Target: Bacillus anthracis bis(5'-nucleosyl)-tetraphosphatase PrpE [asymmetrical]

Target sequence: MKYDIIGDIHGCLQEFQNLTEKLGYNWSSGLPVHPDQRKLAFVGDITDRGPHSLRMIEIVWELVIHKKVAYYAPGNHCNKLYRFFLGRNVTIAHGLETTVAEYEALPSHKQNMIKEKFITLYEQSPLYHILDEKRLLVCHAGIRQDYIGRQDKKVQTFVLYGDITGEKHADGSPVRRDWAKEYKGTTWIVYGHTPVKEPRFVNHTVNIDTGAVFGGRLTALRYPEMETVSVPSSLPFVPEKFRPIS

Starting minibinder sequence: DEEVEFTEDDQELFQFGKDTLTKIADQPNGFEDMIRYAKKVLSSPKFSEKQVERAWDIFYEVVDEFFSPDNF

In silico complex, binder last:
């Protein structure tokens, strides 16, 4: 099976369409379809910050739930939006405000439809996907080798938020460890969450979050080819979001 | 979701809130201490599945505020 794994979209619909067209997907049906039966896989964070978060929910729901031709691994922004749609008391901040603004601008019947689609998408998606007879793993923020096969809250927190220590830099930002340097497995782990200027290969891991919503690029990894393909973002460049790992 | 009435048995879960977790998170080992605290409190069989879910929602609110690098 052949996959195209897509980095953090954050509502960057234009970039997603440009990237999938560059990868050979046809949009004539209103959804991206590859003539060679390639399947899309999303590393999560399809919403927040960018301009078309609700449309991204609809597209991903159609591909994953209705057509069953794609895979979705939830990210930290997805977990927060899920809690918001369940009526939990969440802080409307850190990018969620843009998705909530799109949502609140809809008439009630469309609000109910998009809410139910996202809840279904989130609830029916595993924390990470093990694909290609265990040769490929797709997740949001990475996963330690000894966590693979586990679904407990420690693993969930790592997969959603990454390898954080509890220490803080002088500016208050959390210190991140570089879990990929310790990874010794042969399963390819493809992830995002932490914007990097270029796709980052470390051992059998690949970070494909090239910060589309922060003016970088939207990147795909082609599997099993192990080729990266990207398109430029149309959004303003925000250099402080591309922090070095530890 | 139901409006939950607090009992004496719910006092421990009531104190498992944003203010308490924020104080733990603000310490040098805050992330590990939060996980340890949540496991200790929420492993009790006296809490319903819904109560535990709501408590983990609060846990993730604090994680998102203090430990999400992409929020900075």
């Amino acid at each position: 099976m052949k996959y195209d794994i897509i980095g953090d979209i954050h509502g960057c619909l234009q970039e997603f369409q440009n990237l999938t067209e560059k990868l050979g997907y046809n949009w004539s049906s209103g959804l991206p379809v590859h003539p060679d039966q390639r399947k899309l896989a999303f590393v999560g964070d399809i919403t927040d910050r960018g301009p078309h978060s609700l449309r991204m929910i609809e597209i991903v729901w159609e591909l994953v739930i209705h057509k069953k031709v794609a895979y979705y691994a939830p990210g930290n922004h997805c977990n927060k939006l899920y809690r918001f749609f369940l009526g939990r008391n969440v802080t409307i901040a850190h990018g969620l405000e843009t998705t909530v603004a799109e949502y609140e601008a809809l008439p009630s019947h469309k609000q109910n439809m998009i809410k139910e689609k996202f809840i279904t998408l989130y609830e029916q998606s595993p924390l990470y996907h093990i694909l290609d007879e265990k040769r490929l793993l797709v997740c949001h923020a990475g996963i330690r080798q000894d966590y693979i096969g586990r679904q407990d809250k420690k693993v969930q927190t790592f997969v959603l938020y990454g390898d954080i220590t509890g220490e803080k830099h002088a500016d208050g930002s959390p210190v991140r460890r570089d879990w990929a340097k310790e990874y010794k497995g042969t399963t390819w782990i493809v992830y995002g969450h932490t914007p990097v200027k270029e796709p980052r290969f470390v051992n059998h891991t690949v970070n494909i979050d090239t910060g589309a919503v922060f003016g970088g690029r939207l990147t795909a990894l082609r599997y099993p080819e192990m080729e990266t393909v990207s398109v430029p973002s149309s959004l303003p460049f925000v250099p402080e979001k591309f922090r070095p790992i530890s | 979701d139901e409006e939950v009435e607090f009992t004496e048995d719910d006092q421990e879960l009531f104190q498992f809130g944003k203010d308490t977790l924020t104080k733990i998170a603000d310490q040098p080992n805050g992330f590990e201490d939060m996980i340890r605290y949540a496991k200790k409190v929420l492993s009790s069989p006296k809490f319903s599945e819904k109560q535990v879910e709501r408590a983990w929602d609060i846990f993730y609110e604090v994680v998102d505020e203090f430990f999400s690098p992409d929020n900075f």

Every structure and effect described here comes from computational prediction of the interface, not from measurement.

## Candidate 1

The K18Q, E61I, D70F variant is predicted to be a poorer binder than the start. In binder helix 3, E61 forms a salt bridge with target R83 and hydrogen bonds with target T91. Isoleucine can do neither and rests against target N89. Binder position 70 leaves target R49, H77 and K241 for the loop around target P174, Q18 makes no lasting contact, and the pose shifts. The start remains the incumbent.

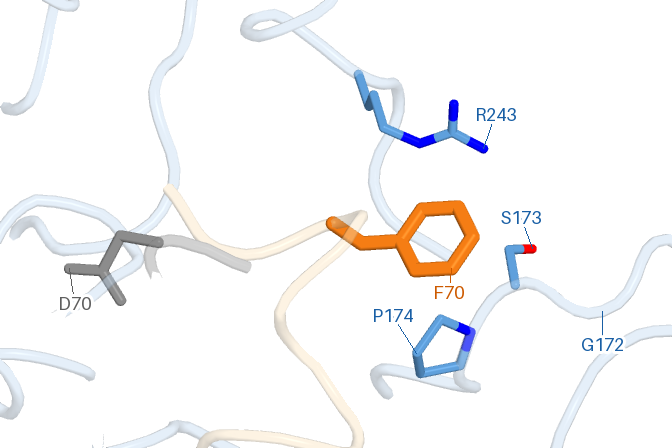
D70F beside target G172, S173, P174 and R243, with the old binder laid onto the new pose (old side chain gray, new orange, target blue). The close-ups each come from a single predicted structure, whose polar contacts are dashed; the description keeps to bonds found in a majority of the models.

## Candidate 2

With T20L, W56F and F67L present, the binder's predicted hold tightens slightly. Binder L67 keeps the contact with target I164 and trades target G166 for Y161 and P174, a nonpolar patch that plausibly suits leucine. Binder L20 gains target G166, while F56 lies against target K153 as tryptophan did. The pose also moves, and no mutation can be credited alone. All three carry forward.

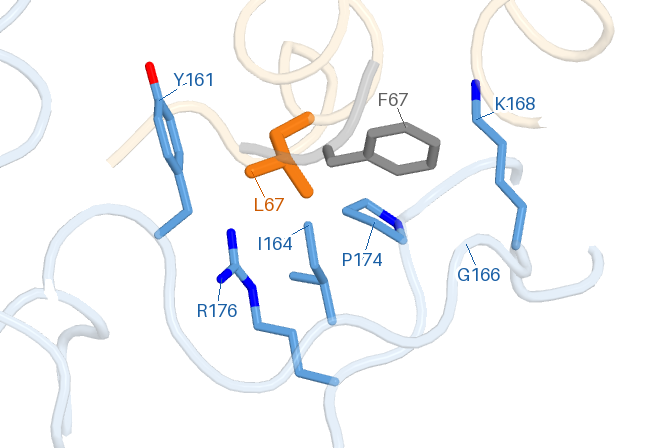
F67L among target Y161, I164, G166 and P174.

## Candidate 3

D9E and L13S make predicted binding stronger. In binder helix 1, L13 leans on target K153 and K154; serine stays against K153 and hydrogen bonds to its backbone. Binder position 9 loses salt bridges with target R150 and K154 but escapes the like charge of target D152. Either change could help, and both join the incumbent.

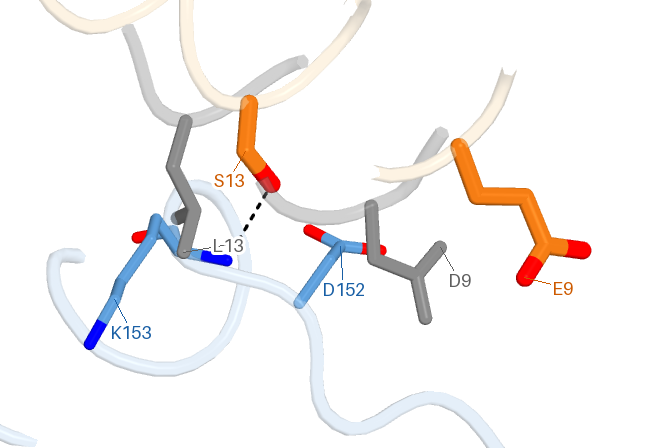
L13S and D9E with target D152 and K153, the old binder laid onto the new pose.

## Candidate 4

The computed verdict on E65S with F72D is steady binding. Binder S65 loses glutamate's hydrogen bond to target H94. The binder's terminal F72 lies against target R176, H193, T194 and P195, whereas aspartate finds no stable partner. A new salt bridge from binder D70 to target R49 may compensate. The incumbent stays.

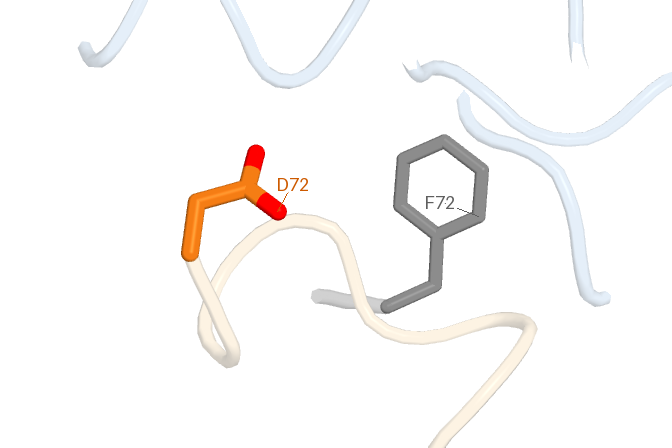
F72D, the old binder laid onto the new pose, with no target residue near enough to draw.

## Candidate 5

After Y60F and D70S, modelled binding is on par with the incumbent's. Without its hydroxyl, binder position 60 loses hydrogen bonds to target Q156 and T157, though the ring gains target L160. Binder S70 exchanges a salt bridge with target R243 for a hydrogen bond to target R176. This candidate is set aside.

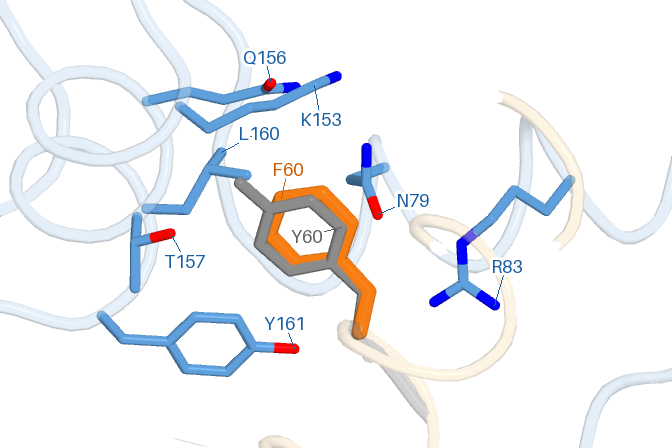
Y60F near target Q156, T157, L160 and Y161.

## Candidate 6

For F31K, R54I and Y60F, the predicted effect is neutral. Binder positions 31 and 54 have no persistent target contact before or after. Binder F60 again gives up hydrogen bonds and adds nonpolar contact with target L160, possibly an even trade. The incumbent is unchanged.

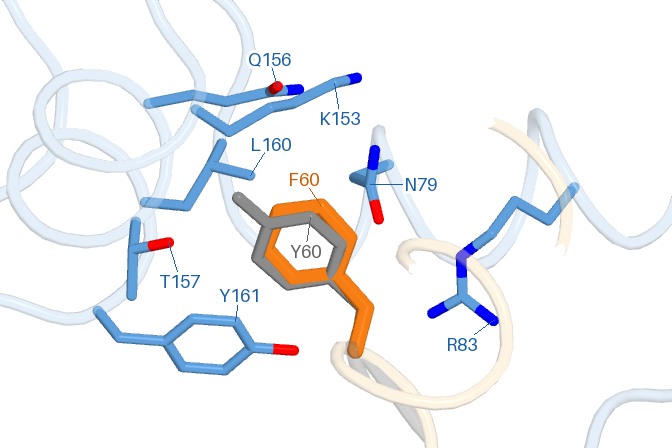
Y60F with target R83, Q156, T157 and L160.

## Candidate 7

The Y60S, F72S variant behaves in prediction as a compromised binder. Binder S60 touches target R83 but abandons target Q156, T157 and Y161, probably because serine is too small to span that surface. Binder S72 keeps target P195 and bonds to the backbone of target H193, covering less than the ring did. Neither mutation is kept.

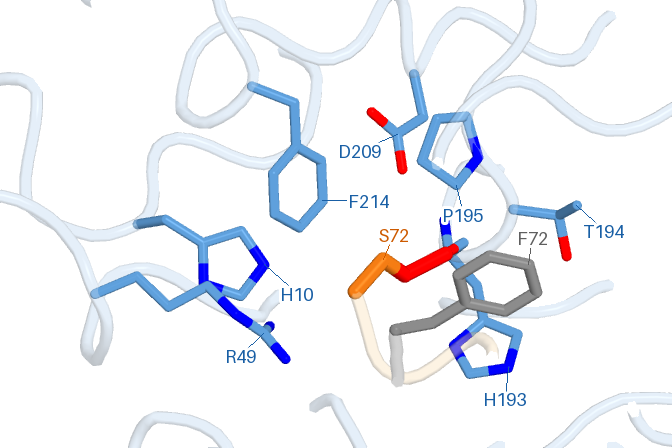
F72S among target H10, R49, H193 and P195.

## Candidate 8

With R54I and Y60F in place, the binder's hold is expected to loosen. Binder position 54 still has no partner, F60 makes the same trade as in candidate 6, and binder K23 and D64 lose bonds to target E167 and Y161, respectively. Only F31K separates the two candidates, and contacts at the mutated sites do not explain the difference. The incumbent stands.

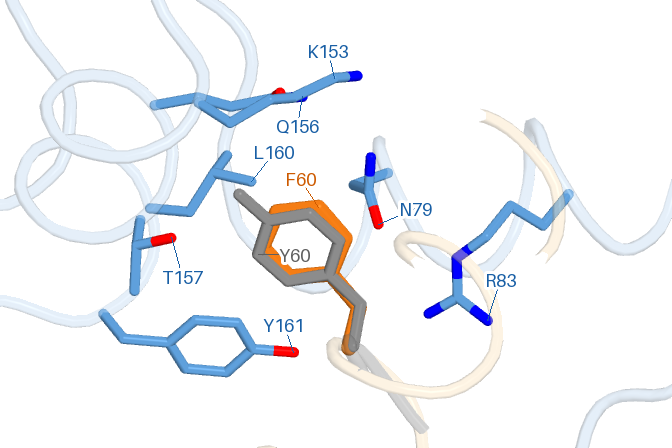
Y60F beside target Q156, T157, L160 and Y161.

## Candidate 9

F47K, Y60F and D70S make computed binding stronger. Binder F60 loses its hydrogen bonds but fits against target R83, Q156, T157 and L160. Binder S70 gives up the salt bridge to target R243, and binder E65 gains a hydrogen bond to target T91. F47K is the only addition to candidate 5, yet neither residue there engages the target, so its effect is presumably indirect. All three carry forward.

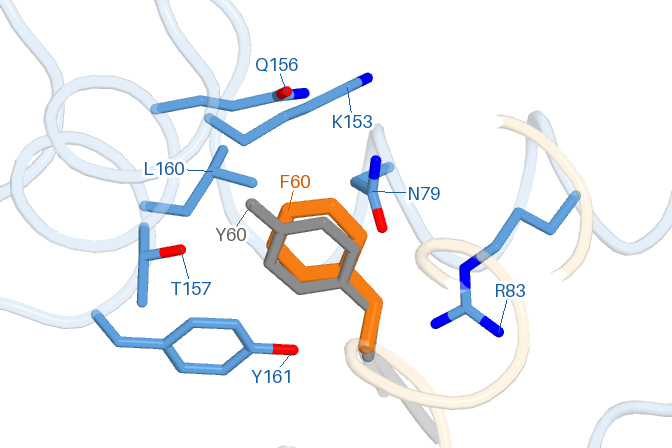
Y60F among target R83, Q156, T157 and L160.

## Candidate 10

For E9Q, E12Q and F72S, the predicted verdict is much worse binding. The glutamines remove salt bridges from binder E9 to target R150 and from binder E12 to target R150 and K154. Binder S72 hydrogen bonds to target D209 but loses the ring's contacts with target R176 and T194. Disturbing both ends of the binder at once may explain the large drop. The incumbent stays.

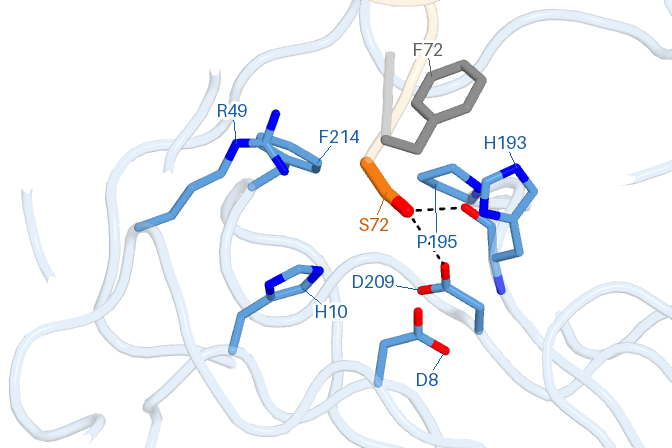
F72S near target H193, P195, D209 and F214.

## Candidate 11

After E61D, D64I and F72D, predicted binding is slightly below the incumbent's. The shorter binder D61 still pairs with target R83 but no longer reaches target V90 or T91. Binder I64 loses the salt bridge to target K80 and the hydrogen bond to target Y161. Binder D72 replaces ring packing with salt bridges to target R49 and K241, perhaps softening the loss. None is kept.

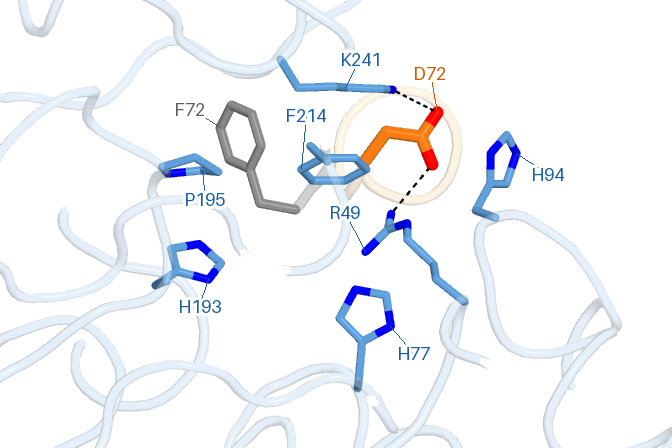
F72D with target R49, H193, P195 and K241.

## Candidate 12

The modelled effect of R54Q, D64Q and L67R is unfavorable. Binder R67 leaves target I164 and P174 and, despite hydrogen bonds to target H193 and T194, sits near target R176, which may repel it. Binder Q64 keeps the bond to target Y161 but loses target K80, while binder position 54 stays unengaged. The incumbent remains.

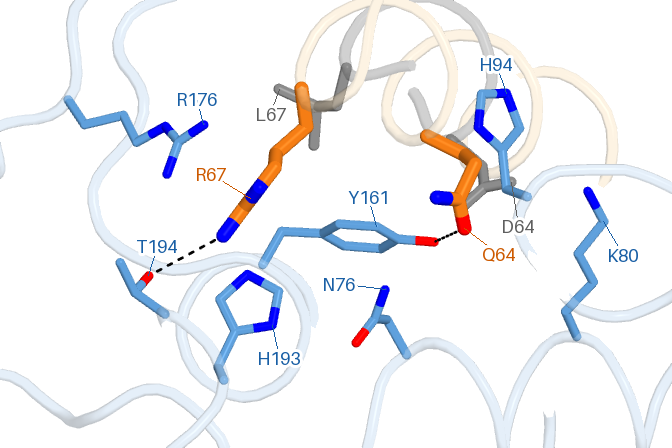
L67R and D64Q among target K80, Y161, R176 and H193.

## Candidate 13

The V63M, L67W, S70I variant is predicted to match the incumbent. Each larger side chain touches more: binder M63 adds target I164, W67 adds target R176, and I70 settles against target P174, R176 and R243, which serine only grazes. Losses elsewhere, including the salt bridge from binder D64 to target K80, may offset this. Nothing carries forward.

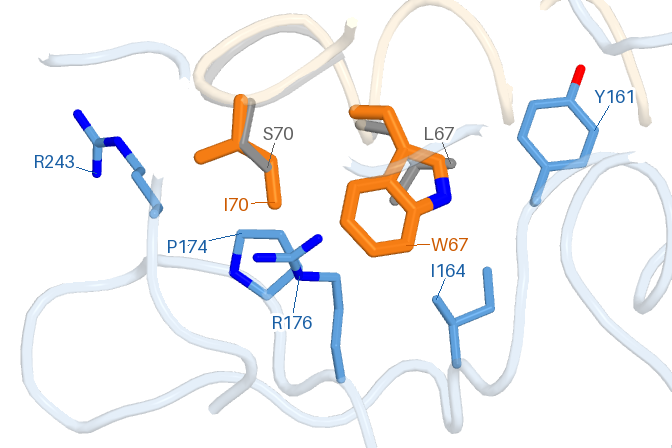
L67W and S70I beside target I164, P174, R176 and R243.

## Candidate 14

Given D57W and F72T, the binder's hold is expected to stay level. Binder W57 loses a salt bridge with target R88 but spreads over target Y82, R83 and R88. Binder T72 trades the ring's site for a backbone hydrogen bond to target K241. As in candidate 4, the terminal ring appears replaceable in some combinations. The incumbent is retained.

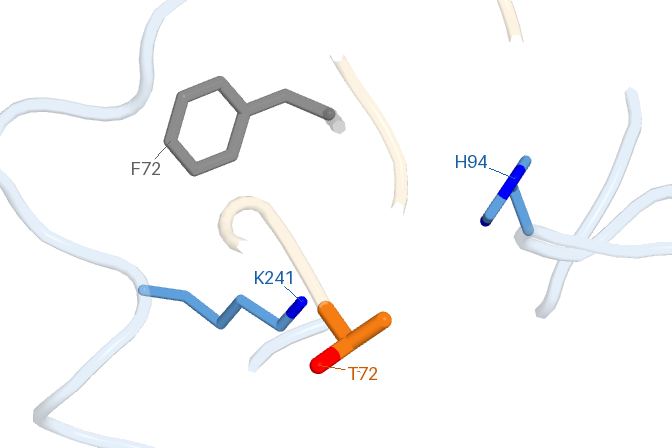
F72T with target H94 and K241, the old binder laid onto the new pose.

## Candidate 15

D10K, L67Y and P69E leave predicted binding about the same. Binder Y67 keeps target I164 and P174 and adds hydrogen bonds to the backbone of target T165 and G166. Binder E69 pairs with target R49, where proline had no partner. In possible counterbalance, binder K10 loses a glancing contact with target D152, and neighboring E9 releases target R150. The incumbent stays.

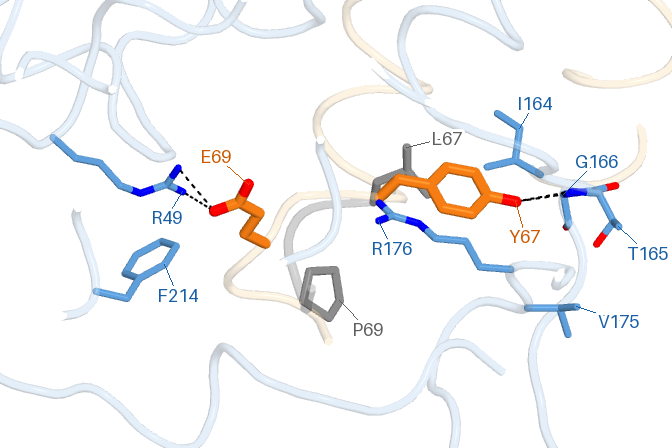
L67Y and P69E near target R49, I164, T165 and G166.

## Candidate 16

The computed verdict on E61I with L67I is far worse binding. In the incumbent, binder E61 bonds to target R83 and T91, and binder L67 sits against target Y161, I164 and P174. The variant cannot be placed reliably, so no new contacts can explain the result. E61I also features in candidate 1, which casts suspicion on it without clearing L67I. Both are dropped.

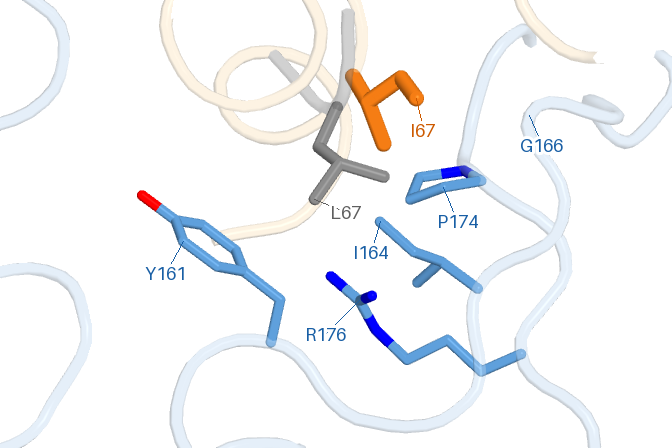
L67I with target Y161, I164 and P174.

## Candidate 17

After L20I, F56W and F66V, modelled binding is level with the incumbent's. Binder I20 firms up faint contacts with target T165 and G166, and either ring at binder position 56 meets target K153. Binder V66 gives up packing along target G166 to K168 for a backbone hydrogen bond to K168. These changes may cancel, and none is kept.

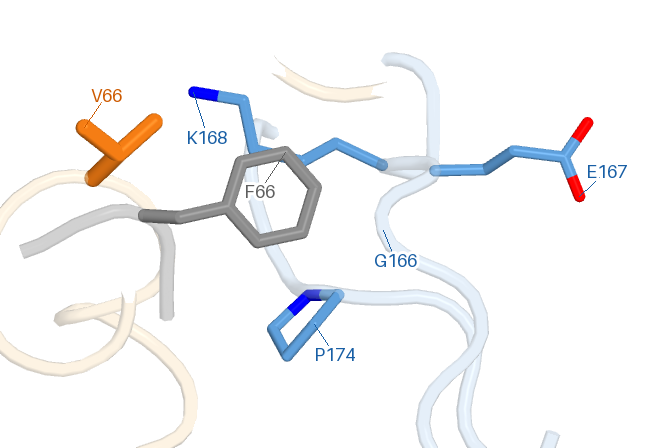
F66V beside target G166, E167 and K168.

## Candidate 18

For E9D, E61D and D64T, the predicted effect is slightly unfavorable. Binder D9 preserves glutamate's contacts. Binder D61 again holds target R83 but loses target V90 and T91, while binder T64 keeps target Y161 and loses target K80. Shorter reach is a plausible cause. The incumbent stands.

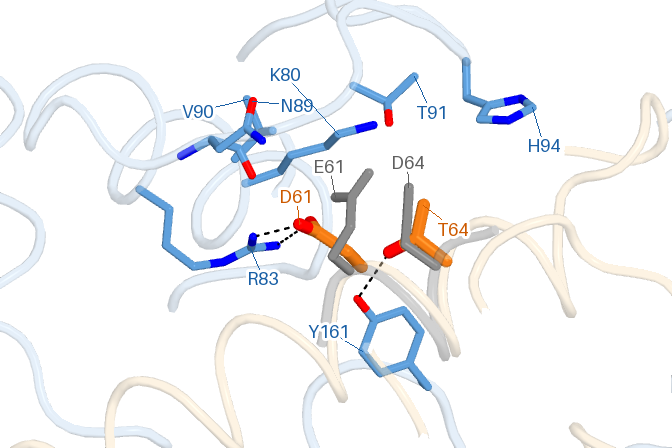
E61D and D64T among target K80, R83, T91 and Y161.

## Candidate 19

The F16W, E61W, P69Y variant is computed to bind about as well as the incumbent. Binder W61 loses the salt bridge to target R83 but retains contact with target V90 and a hydrogen bond to target T91, suggesting that these matter more than charge. Binder W16 stays on target K154 and T157, and Y69 gains target K241, which could also compensate. The incumbent stays.

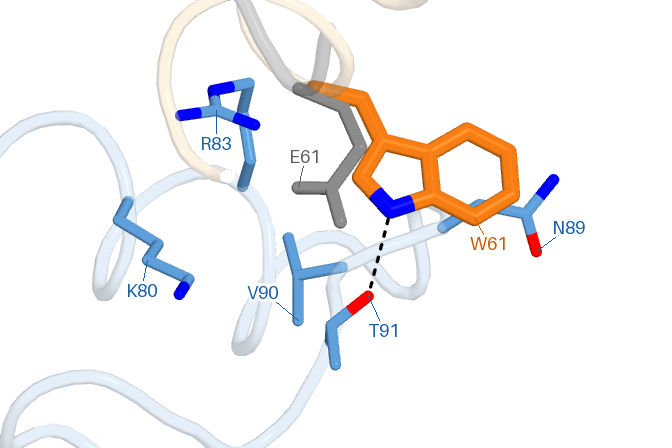
E61W near target R83, N89, V90 and T91.

## Best design and what the predictions favor

Candidate 9 is the overall best, with a confidently modelled interface and far better predicted binding than the start. It carries D9E, L13S, T20L, F47K, W56F, Y60F, F67L and D70S.

Final sequence: DEEVEFTEEDQESFQFGKDLLTKIADQPNGFEDMIRYAKKVLSSPKKSEKQVERAFDIFFEVVDEFLSPSNF

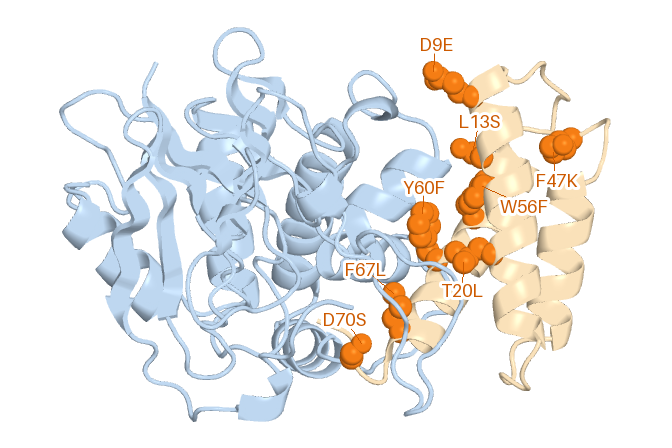
The final complex, target pale blue and binder pale orange, with side chains that differ from the start as orange spheres.

The predictions favor acidic side chains facing the target's basic residues, around a nonpolar center, although grouped mutations make each preference an inference. In binder helix 1, that means acids at 9 and 12 for target R150 and K154, serine at 13 for the nearby target backbone, and a ring at 16.

In binder helix 3, they favor rings at 56 and 60 against the target helix from K153 to L160. Leucine or an aromatic residue at binder 67 suits target I164 and P174. Binder 61 does best with a long, hydrogen-bonding side chain that reaches target V90 and T91, and aspartate at binder 64 links target K80 and Y161. Phenylalanine at binder 72 covers target H193 to P195, but is sometimes replaceable.

The binder changes to avoid, each seen only in combinations predicted to bind worse, are isoleucine or aspartate at 61, arginine or isoleucine at 67, serine at 60 or 72, replacing D64, and neutralizing 9 and 12 together. Extra bulk at binder 63, 67 and 70 adds contacts without a predicted gain.